Designing a nanobody against a Polyangiaceae thioredoxin family protein

The target was a thioredoxin family protein from Polyangiaceae, and the sequence used may represent just one domain of it.

Target sequence: MVRPLVHATFAAVLLNLAACSKEAPHVTNDPAARSQTKDTARIEWIKAPAGEDAAAVVKRELERAHADKKTLLVYVGATWCEPCTRFHEAAERGELDGVFPNLRLVEFDLDVDAERLAKAGYASKMIPLFAVPSENGTSSSKHIEGSIKGEGAVMNLRNRLKPLIDTATSR

The binder was a nanobody (VHH) of 113 residues. Both chains are numbered sequentially as shown, without a special antibody scheme.

Starting nanobody: DVQLQASGGGSVQAGGSLRLSCVASQNISDFIMMGWYRQVPGSQRERVALIAGDDSHYAGSVEGRFTISRDNAKNSIYLQMNNLKPEDSAVYYCRAIGFGSYWGQGTQVTVSS

A model of the two together, with the target as the first chain:
């Protein structure tokens, strides 16, 4: 008698607990909620116009960024650069939303822009390049360049960008 | 200050092969990228193939037919061009990017029908 009742009662209780009563454990630390918020500020991208001196473009965009209370960095990438692609895609997917709330990037392409970049002092041995401009739009020589390949690329850049941006805003 | 010397062009029938060479005056491990570009008169120079680090990239029109390679000991890159087509006729230039952008003199490739 005891065994059948315990089985039936136990099964009914399990069904009731599993089906009805409480929401699964609190949605605490749900990573999906972080990636789906639209209220989080995005990195602003400005494509450098073709046919113009790089320092002139950067100076103009730096003045605009200052007026908008944004920090401007010069970005150099290429379509064949894996860490560049990973960073761009992470930003597009919202994975960097809120991480850099006041960041604006003026974007150059290494294949197209190598000559005008070198003239303005934005040379590097690796890309992506993130560089702090001087007031006249030439390089200040404060920068980070390159990343690791693979899934760690974006986190590597994120961690190195934070202090670089702090340097740019404190001045 | 960086000199790039391209060679190996010539005339070939469609379906034939050529191998281009580019020798740099400096250690090619110092460049972020080296590659091959081509230009038909009156058109923009277009990227054909490049090598950066351990990775190679190709224009869609040449993928599977062309192979870029590097020999650090000879400070050289190469372009093996197989199954050539008349539309591959162009002046081919090698390029290196490092502290600046450097171009070799062109080498003519002519593919007859």
């Amino acid at each position: 008698m005891v065994r059948p009742l315990v089985h039936a009662t136990f099964a009914a209780v399990l069904l009731n607990l599993a089906a009805c009563s409480k929401e699964a454990p609190h949605v605490t630390n749900d990573p999906a909620a972080r990636s789906q918020t639209k209220d989080t500020a995005r990195i602003e991208w400005i494509k450098a116009p073709a046919g113009e001196d790089a320092a002139a473009v950067v100076k103009r965009e730096l003045e605009r960024a200052h007026a908008d209370k944004k920090t401007l960095l010069v970005y150099v990438g290429a379509t064949w650069c894996e860490p560049c692609t990973r960073f761009h895609e992470a930003a597009e997917r919202g994975e960097l939303d809120g991480v850099f709330p006041n960041l604006r990037l003026v974007e150059f392409d290494l294949d197209v822009d190598a000559e005008r970049l070198a003239k303005a002092g934005y040379a590097s041995k690796m890309i992506p390049l993130f560089a702090v401009p001087s007031e006249n739009g030439t390089s200040s020589s404060k920068h980070i360049e390159g990343s690791i390949k693979g899934e760690g690329a974006v986190m590597n850049l994120r961690n190195r960008l934070k202090p670089l941006i702090d340097t740019a805003t404190s001045r | 200050d960086v000199q790039l010397q391209a060679s190996g062009g010539g005339s070939v029938q469609a379906g034939g092969s050529l191998r281009l060479s580019c020798v740099a005056s400096q250690n090619i491990s110092d460049f972020i990228m080296m590659g091959w570009y081509r230009q038909v008169p009156g058109s923009q120079r277009e990227r054909v193939a490049l090598i950066a680090g351990d990775d190679s990239h190709y224009a869609g029109s040449v993928e599977g037919r062309f192979t870029i390679s590097r020999d650090n000991a000879k400070n050289s890159i190469y372009l093996q061009m197989n199954n050539l087509k008349p539309e591959d006729s162009a002046v081919y230039y090698c390029r290196a990017i490092g502290f600046g952008s450097y171009w070799g003199q062109g080498t003519q490739v002519t593919v007859s029908s």

The site on the target combined the helical residues L110, D111, A114, E115 and A118 with the loop residues T79, W80, A123, S124, K125, M126, I127 and K149. It therefore offered an aromatic ring, aliphatic surface and charges of both signs. All structures here were computed, so every effect on binding is a prediction and none is a measurement.

Each candidate was made from the best design so far, called the incumbent, and compared with it. The starting nanobody was the first incumbent. All mutations were in the binder.

1. F99L, in CDR3, was predicted to leave binding about unchanged. The phenylalanine had rested against target A123 and K125, whereas the smaller leucine reached only A123. A ring can lie along the hydrocarbon stem of a lysine, but this particular contact seemed to be worth little. The incumbent stayed.

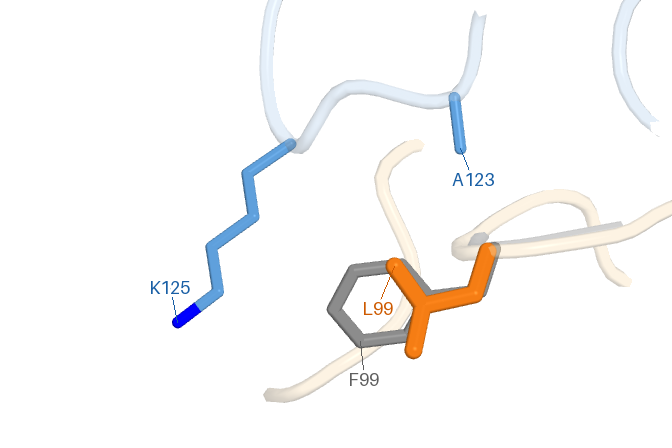
F99L beside target A123 and K125, with the old side chain gray, the new one orange and target residues blue, as in all the close-ups. Only one of the repeated predictions is pictured each time, with dashes for its possible hydrogen bonds; only those that persist from model to model count as bonds in the text.

2. I32V in CDR1, with L50I and H57M in CDR2, scored level with the incumbent. Valine kept the contacts that isoleucine had made with target L110, K125 and M126, but fell short of I127. Binder I50 met target W80 as leucine had. Binder M57 also lay against W80, although it gave up the histidine's hydrogen bond to that residue's backbone. The nonpolar contacts largely survived, which may explain the tie, but small gains and losses could also have cancelled. None of these mutations was kept.

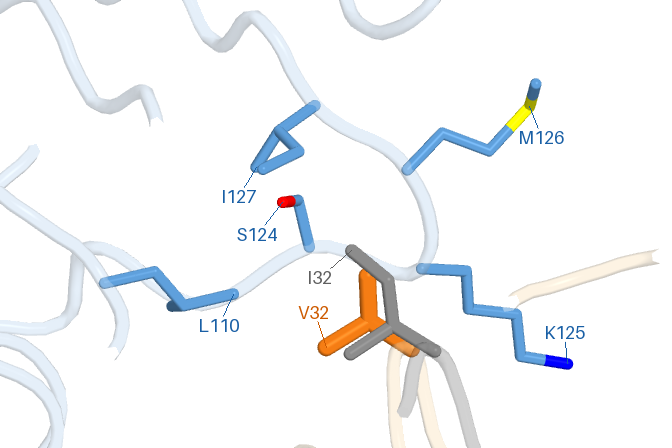
I32V with target L110, S124, K125, M126 and I127.

3. G53D, in CDR2, was expected to reduce affinity. Glycine had made no consistent contact, while aspartate lay against target K149 and formed a salt bridge with it. Elsewhere, however, binder H57 lost its hydrogen bond to the backbone of target W80, and binder R95 lost its salt bridge to target D111. Replacing a flexible glycine may have shifted the loop or the seating of the nanobody. An attractive new charge pair has to be judged with the rest of the interface, and this one was dropped.

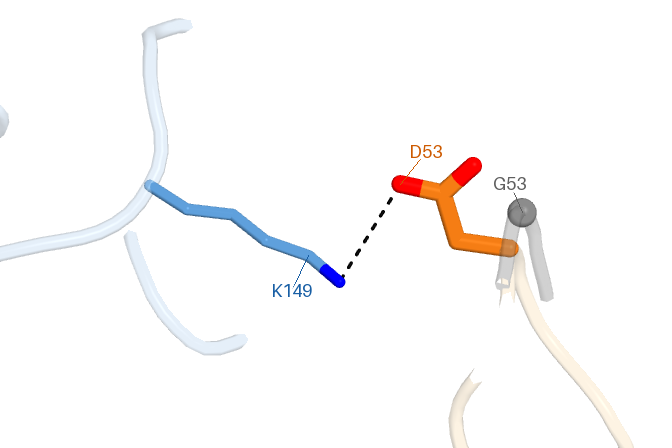
G53D with target K149.

4. The candidate carrying I32V, L50V and G98N was expected to be a weaker binder. Here V32 touched target K125 and M126 but neither L110 nor I127. Binder V50 still met target W80. In CDR3, G98 had only grazed target S124, and asparagine did no more than graze A123 and S124. Shortening two hydrophobic side chains may have loosened the fit, or the loop may have needed its glycine; the combination could not separate these possibilities. The incumbent was retained.

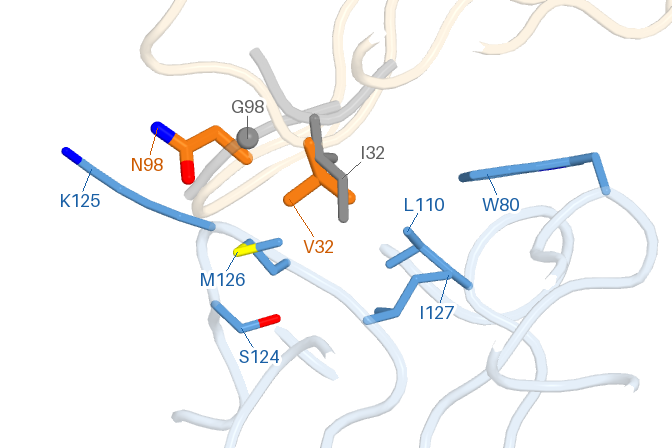
I32V and G98N with target W80, L110, S124, K125, M126 and I127.

5. I97F, in CDR3, was predicted to weaken binding greatly. Isoleucine had fitted against L110 and A114 on the target's helical surface. With phenylalanine, the nanobody could not be placed reliably, so there were no new contacts to interpret. Since both residues are hydrophobic, the likely problem was size and shape: a broad, rigid ring may not fit where a branched aliphatic chain does. I97 stayed.

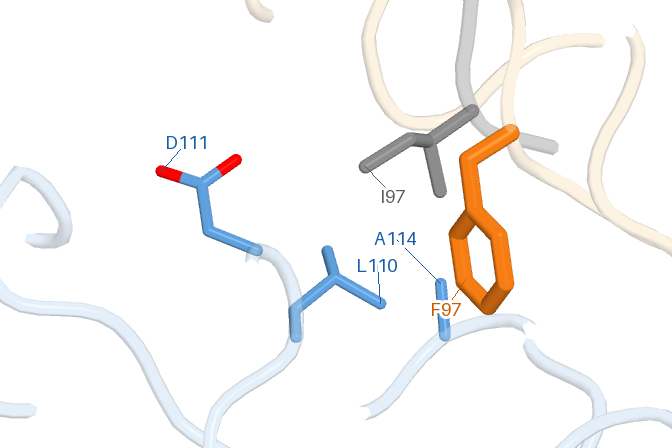
I97F with target L110, D111 and A114.

6. With G100L, also in CDR3, the candidate scored below the incumbent. Glycine had been at the fringe of target A118, and leucine gained no firmer hold there. Meanwhile target D111 lost both its hydrogen bond from binder Y37 and its salt bridge with binder R95. The added bulk, or the loss of backbone freedom, may have disturbed CDR3 and the polar contacts nearby. The mutation was discarded.

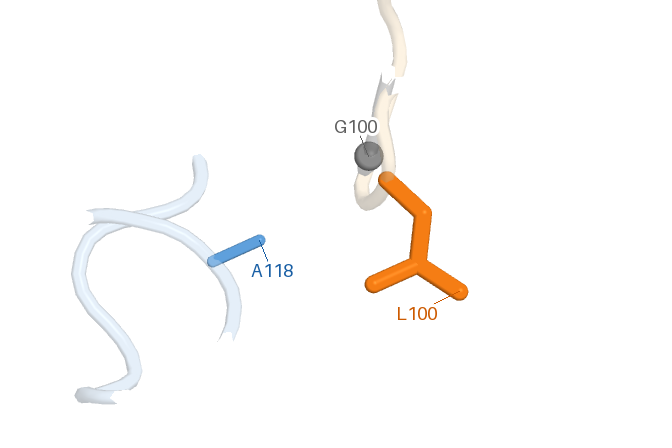
G100L with target A118.

7. I32D, F99H and S101K together were expected to make a much weaker binder. In the incumbent, I32 had contacted target L110, K125, M126 and I127, F99 had contacted A123 and K125, and S101 in CDR3 had touched and hydrogen-bonded to E115. The candidate yielded no trustworthy arrangement of the complex. Putting a carboxylate against a largely nonpolar patch was a plausible cause, because a charge is costly to strip of water, but no single mutation could be blamed. All three were left behind.

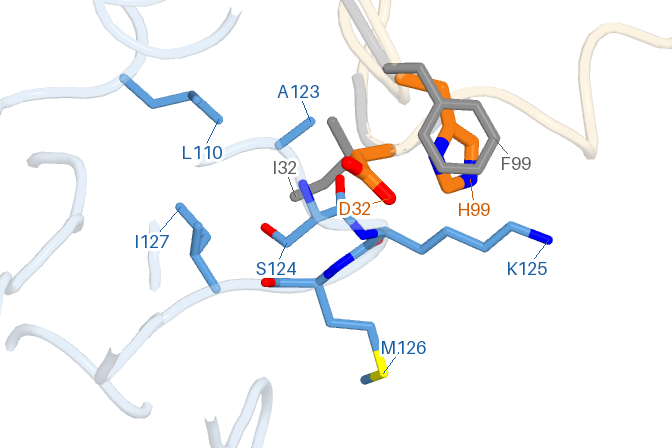
I32D and F99H, laid onto the earlier design's pose, with target L110, A123, S124, K125, M126 and I127.

8. R95E, in CDR3, scored far below the incumbent. Arginine had formed salt bridges with target D111 and E115 and a hydrogen bond to the backbone of D111. With glutamate, the way the two proteins met became uncertain. The mutation removed a long, positive hydrogen bond donor and set a negative charge opposite an acidic surface, so lost attraction and new repulsion probably both mattered. R95 was retained.

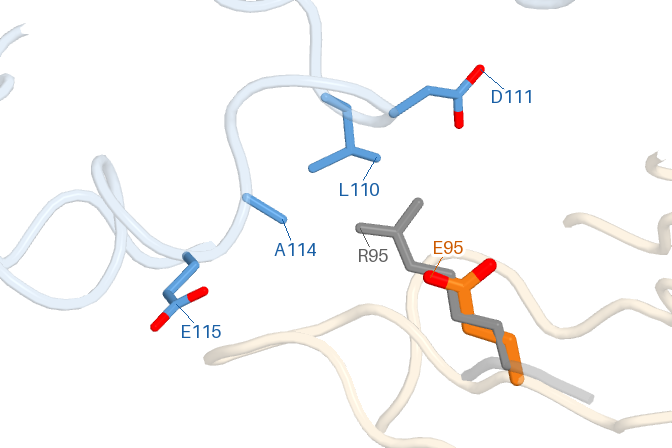
R95E with target L110, D111, A114 and E115.

9. L50Y was predicted to reduce affinity sharply. Leucine had sat against target W80, alongside binder M33, A52 and H57. The tyrosine variant had no dependable binding mode. Aromatic rings often pair well with tryptophan, but this one was already surrounded, and there may have been no room for a larger side chain tipped with a hydroxyl. The incumbent remained in place.

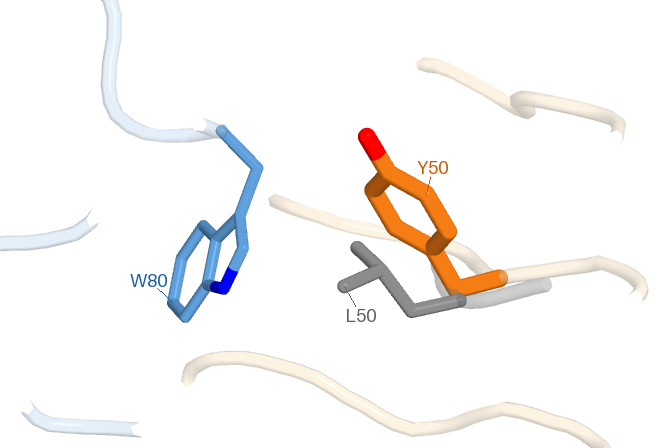
L50Y with target W80.

10. D30E in CDR1, combined with F99N and S101D in CDR3, was expected to enhance affinity. D30 had lacked a lasting contact, and E30 just reached target K125. N99 gave up the phenylalanine's contacts with target A123 and K125 and only brushed A118. D101 lost the serine's hydrogen bond to target E115 but lay against both A114 and E115. These contacts did not readily explain the gain, especially with an aspartate next to a glutamate, and credit belonged only to the set. All three mutations were carried forward in a new incumbent.

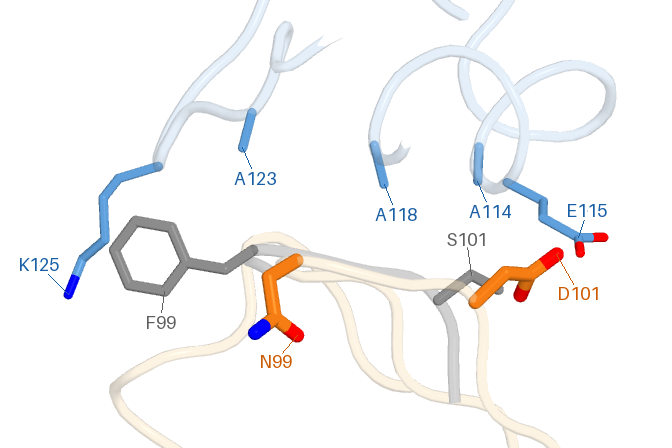
S101D and F99N with target A114, E115, A118, A123 and K125.

11. I32V, now tested alone on the new incumbent, was predicted to strengthen binding. Valine held on to target L110, K125 and M126 and lost only I127. Being one carbon smaller while still branched and hydrophobic, it may have let CDR1 settle more comfortably. The same mutation had appeared in candidates 2 and 4 without a net benefit, but with other mutations and on a different background. V32 was kept, and this candidate became the incumbent.

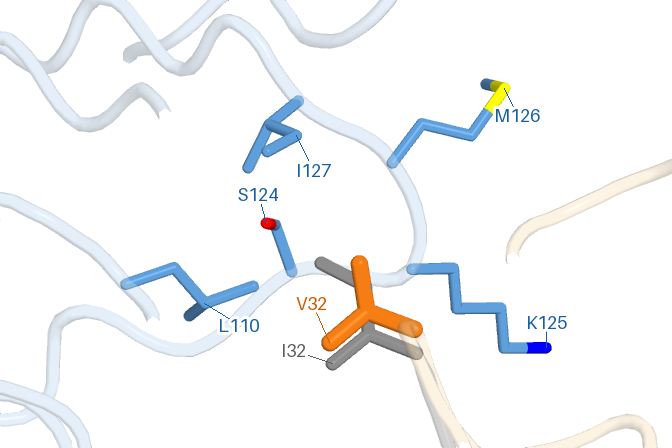
I32V with target L110, S124, K125, M126 and I127.

12. The combination of A52G, H57L and R95N scored far below the incumbent. A52 and H57 had both bordered target W80, while R95 had lain against target D111, forming a salt bridge to its side chain and a hydrogen bond to its backbone. No credible complex emerged for the candidate. It altered the tryptophan's surroundings and removed a positive charge at once, so this result alone could not locate the damage. The incumbent was unchanged.

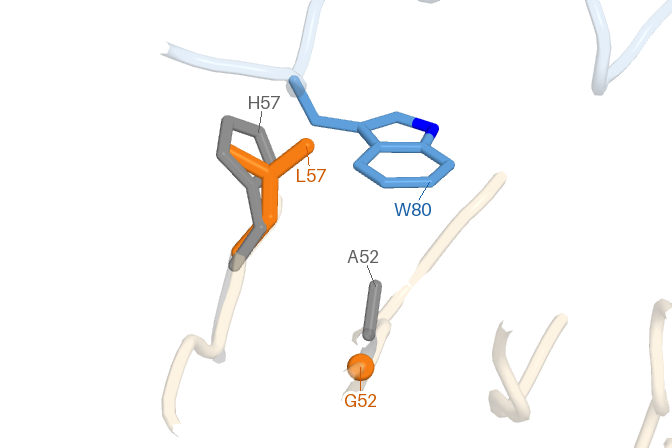
H57L and A52G, laid onto the earlier design's pose, with target W80.

13. E30D, which restored the starting residue, was expected to make no appreciable difference to affinity. In the current incumbent E30 formed a salt bridge with target K125, and the shorter aspartate formed it too. Either acid apparently served, which hinted that D30E had not been the main source of the gain in candidate 10. E30 stayed.

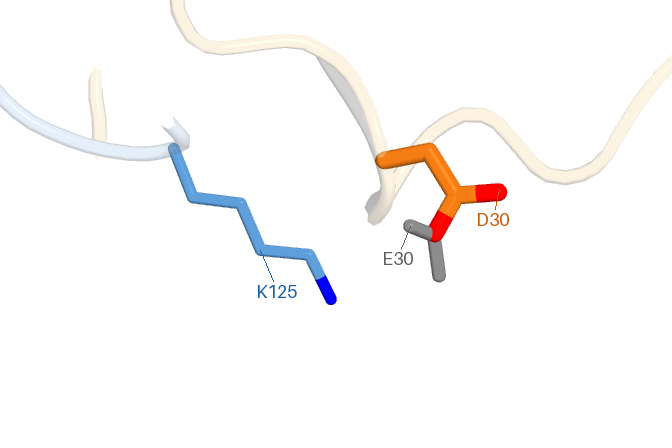
E30D with target K125.

14. R95N by itself was expected to give a far weaker binder. The arginine had gripped target D111 through both side chain and backbone, and with asparagine the modelled placement was again unreliable. Asparagine can donate hydrogen bonds, but it is short and neutral. Taken with R95E, this suggested that the position needed positive charge, reach or both, and that merely avoiding repulsion was insufficient. R95N could also have accounted for the result of candidate 12, leaving A52G and H57L unresolved. The arginine was kept.

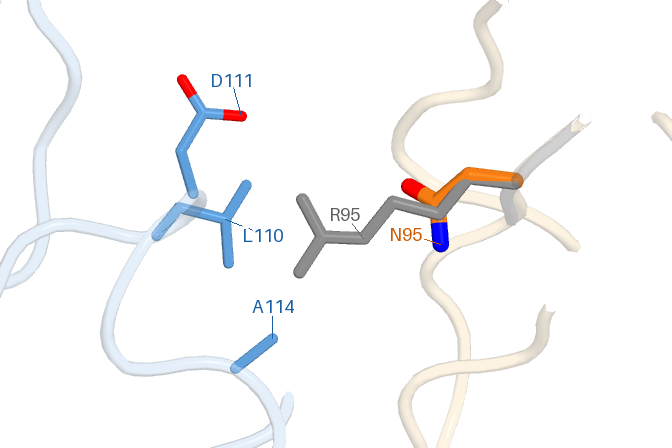
R95N, laid onto the earlier design's pose, with target L110, D111 and A114.

15. L50F, G100H and D101I were together predicted to weaken binding severely. Each new residue kept its predecessor's neighbours on the target: F50 met W80, H100 skimmed A118, and I101 lay against A114 and E115. The losses appeared elsewhere. Binder M33 left target W80, Y37 lost its hydrogen bond to target D111, and R95 lost its hydrogen bond to the D111 backbone. Crowding was a reasonable inference, consistent with L50Y and G100L, although the individual contributions were unknown. The set was rejected.

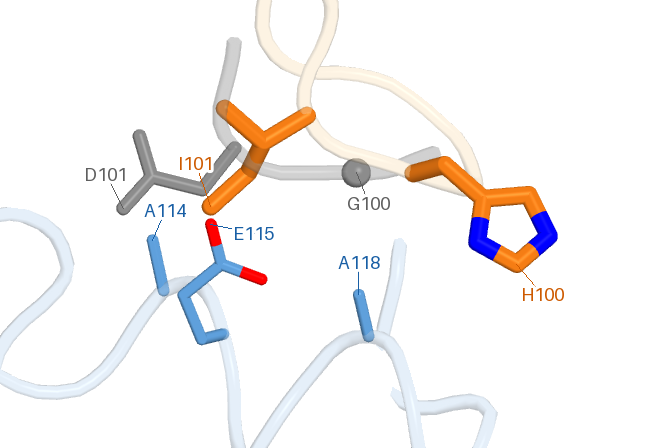
D101I and G100H with target A114, E115 and A118.

16. V32Y scored far below the incumbent. Valine had nestled against target L110, K125 and M126, whereas tyrosine left the nanobody without a well-defined position on the target. Isoleucine had been accommodated here and valine had done better, so the large phenolic ring probably exceeded the available space. V32 was retained.

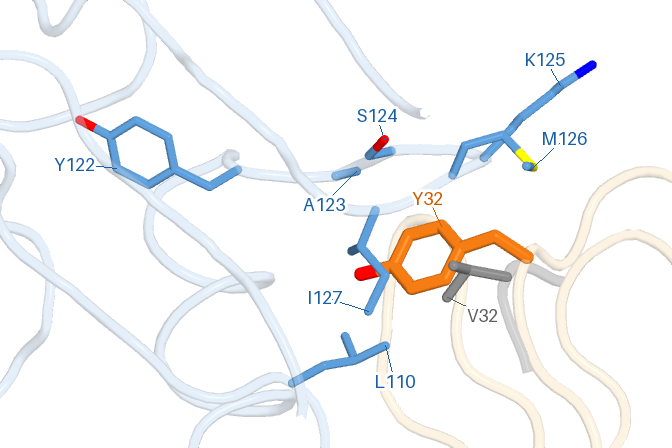
V32Y with target L110, Y122, A123, S124, K125, M126 and I127.

The best design overall was candidate 11, carrying D30E, I32V, F99N and S101D. It was expected to be a much stronger binder than the starting nanobody, and its interface was modelled with confidence.

Final nanobody: DVQLQASGGGSVQAGGSLRLSCVASQNISEFVMMGWYRQVPGSQRERVALIAGDDSHYAGSVEGRFTISRDNAKNSIYLQMNNLKPEDSAVYYCRAIGNGDYWGQGTQVTVSS

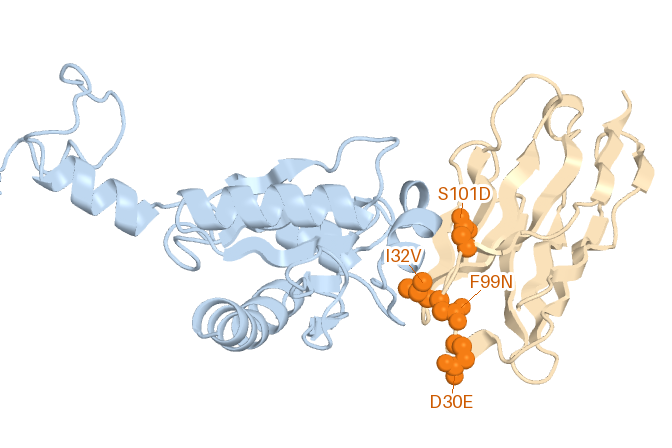
The whole final complex, with the target pale blue, the binder pale orange and the side chains that differ from the start shown as orange spheres.

For this target, the predictions favored a polar anchor on D111, supported by compact hydrophobic contacts. Binder R95 supplied that anchor, joined by a hydrogen bond from framework Y37 and a salt bridge from framework R47. Neither an acid nor a short amide could replace R95. The nonpolar contacts favored valine at binder position 32, against target L110, K125 and M126, and isoleucine at 97, against L110 and A114. Target W80 was enclosed by binder M33, R47, L50, A52 and H57, with an aliphatic residue such as leucine preferred at 50.

Around these contacts, the models paired an acid of either length at binder position 30 with target K125, and binder D55 with target K149. N99 and D101 were favored as part of a set, and position 99 did not need a ring. The predictions argued against aromatic residues at 32, 50 and 97, against aspartate at 53 and bulk at 100 in place of glycine, and against any new contact gained at the expense of the network around target D111.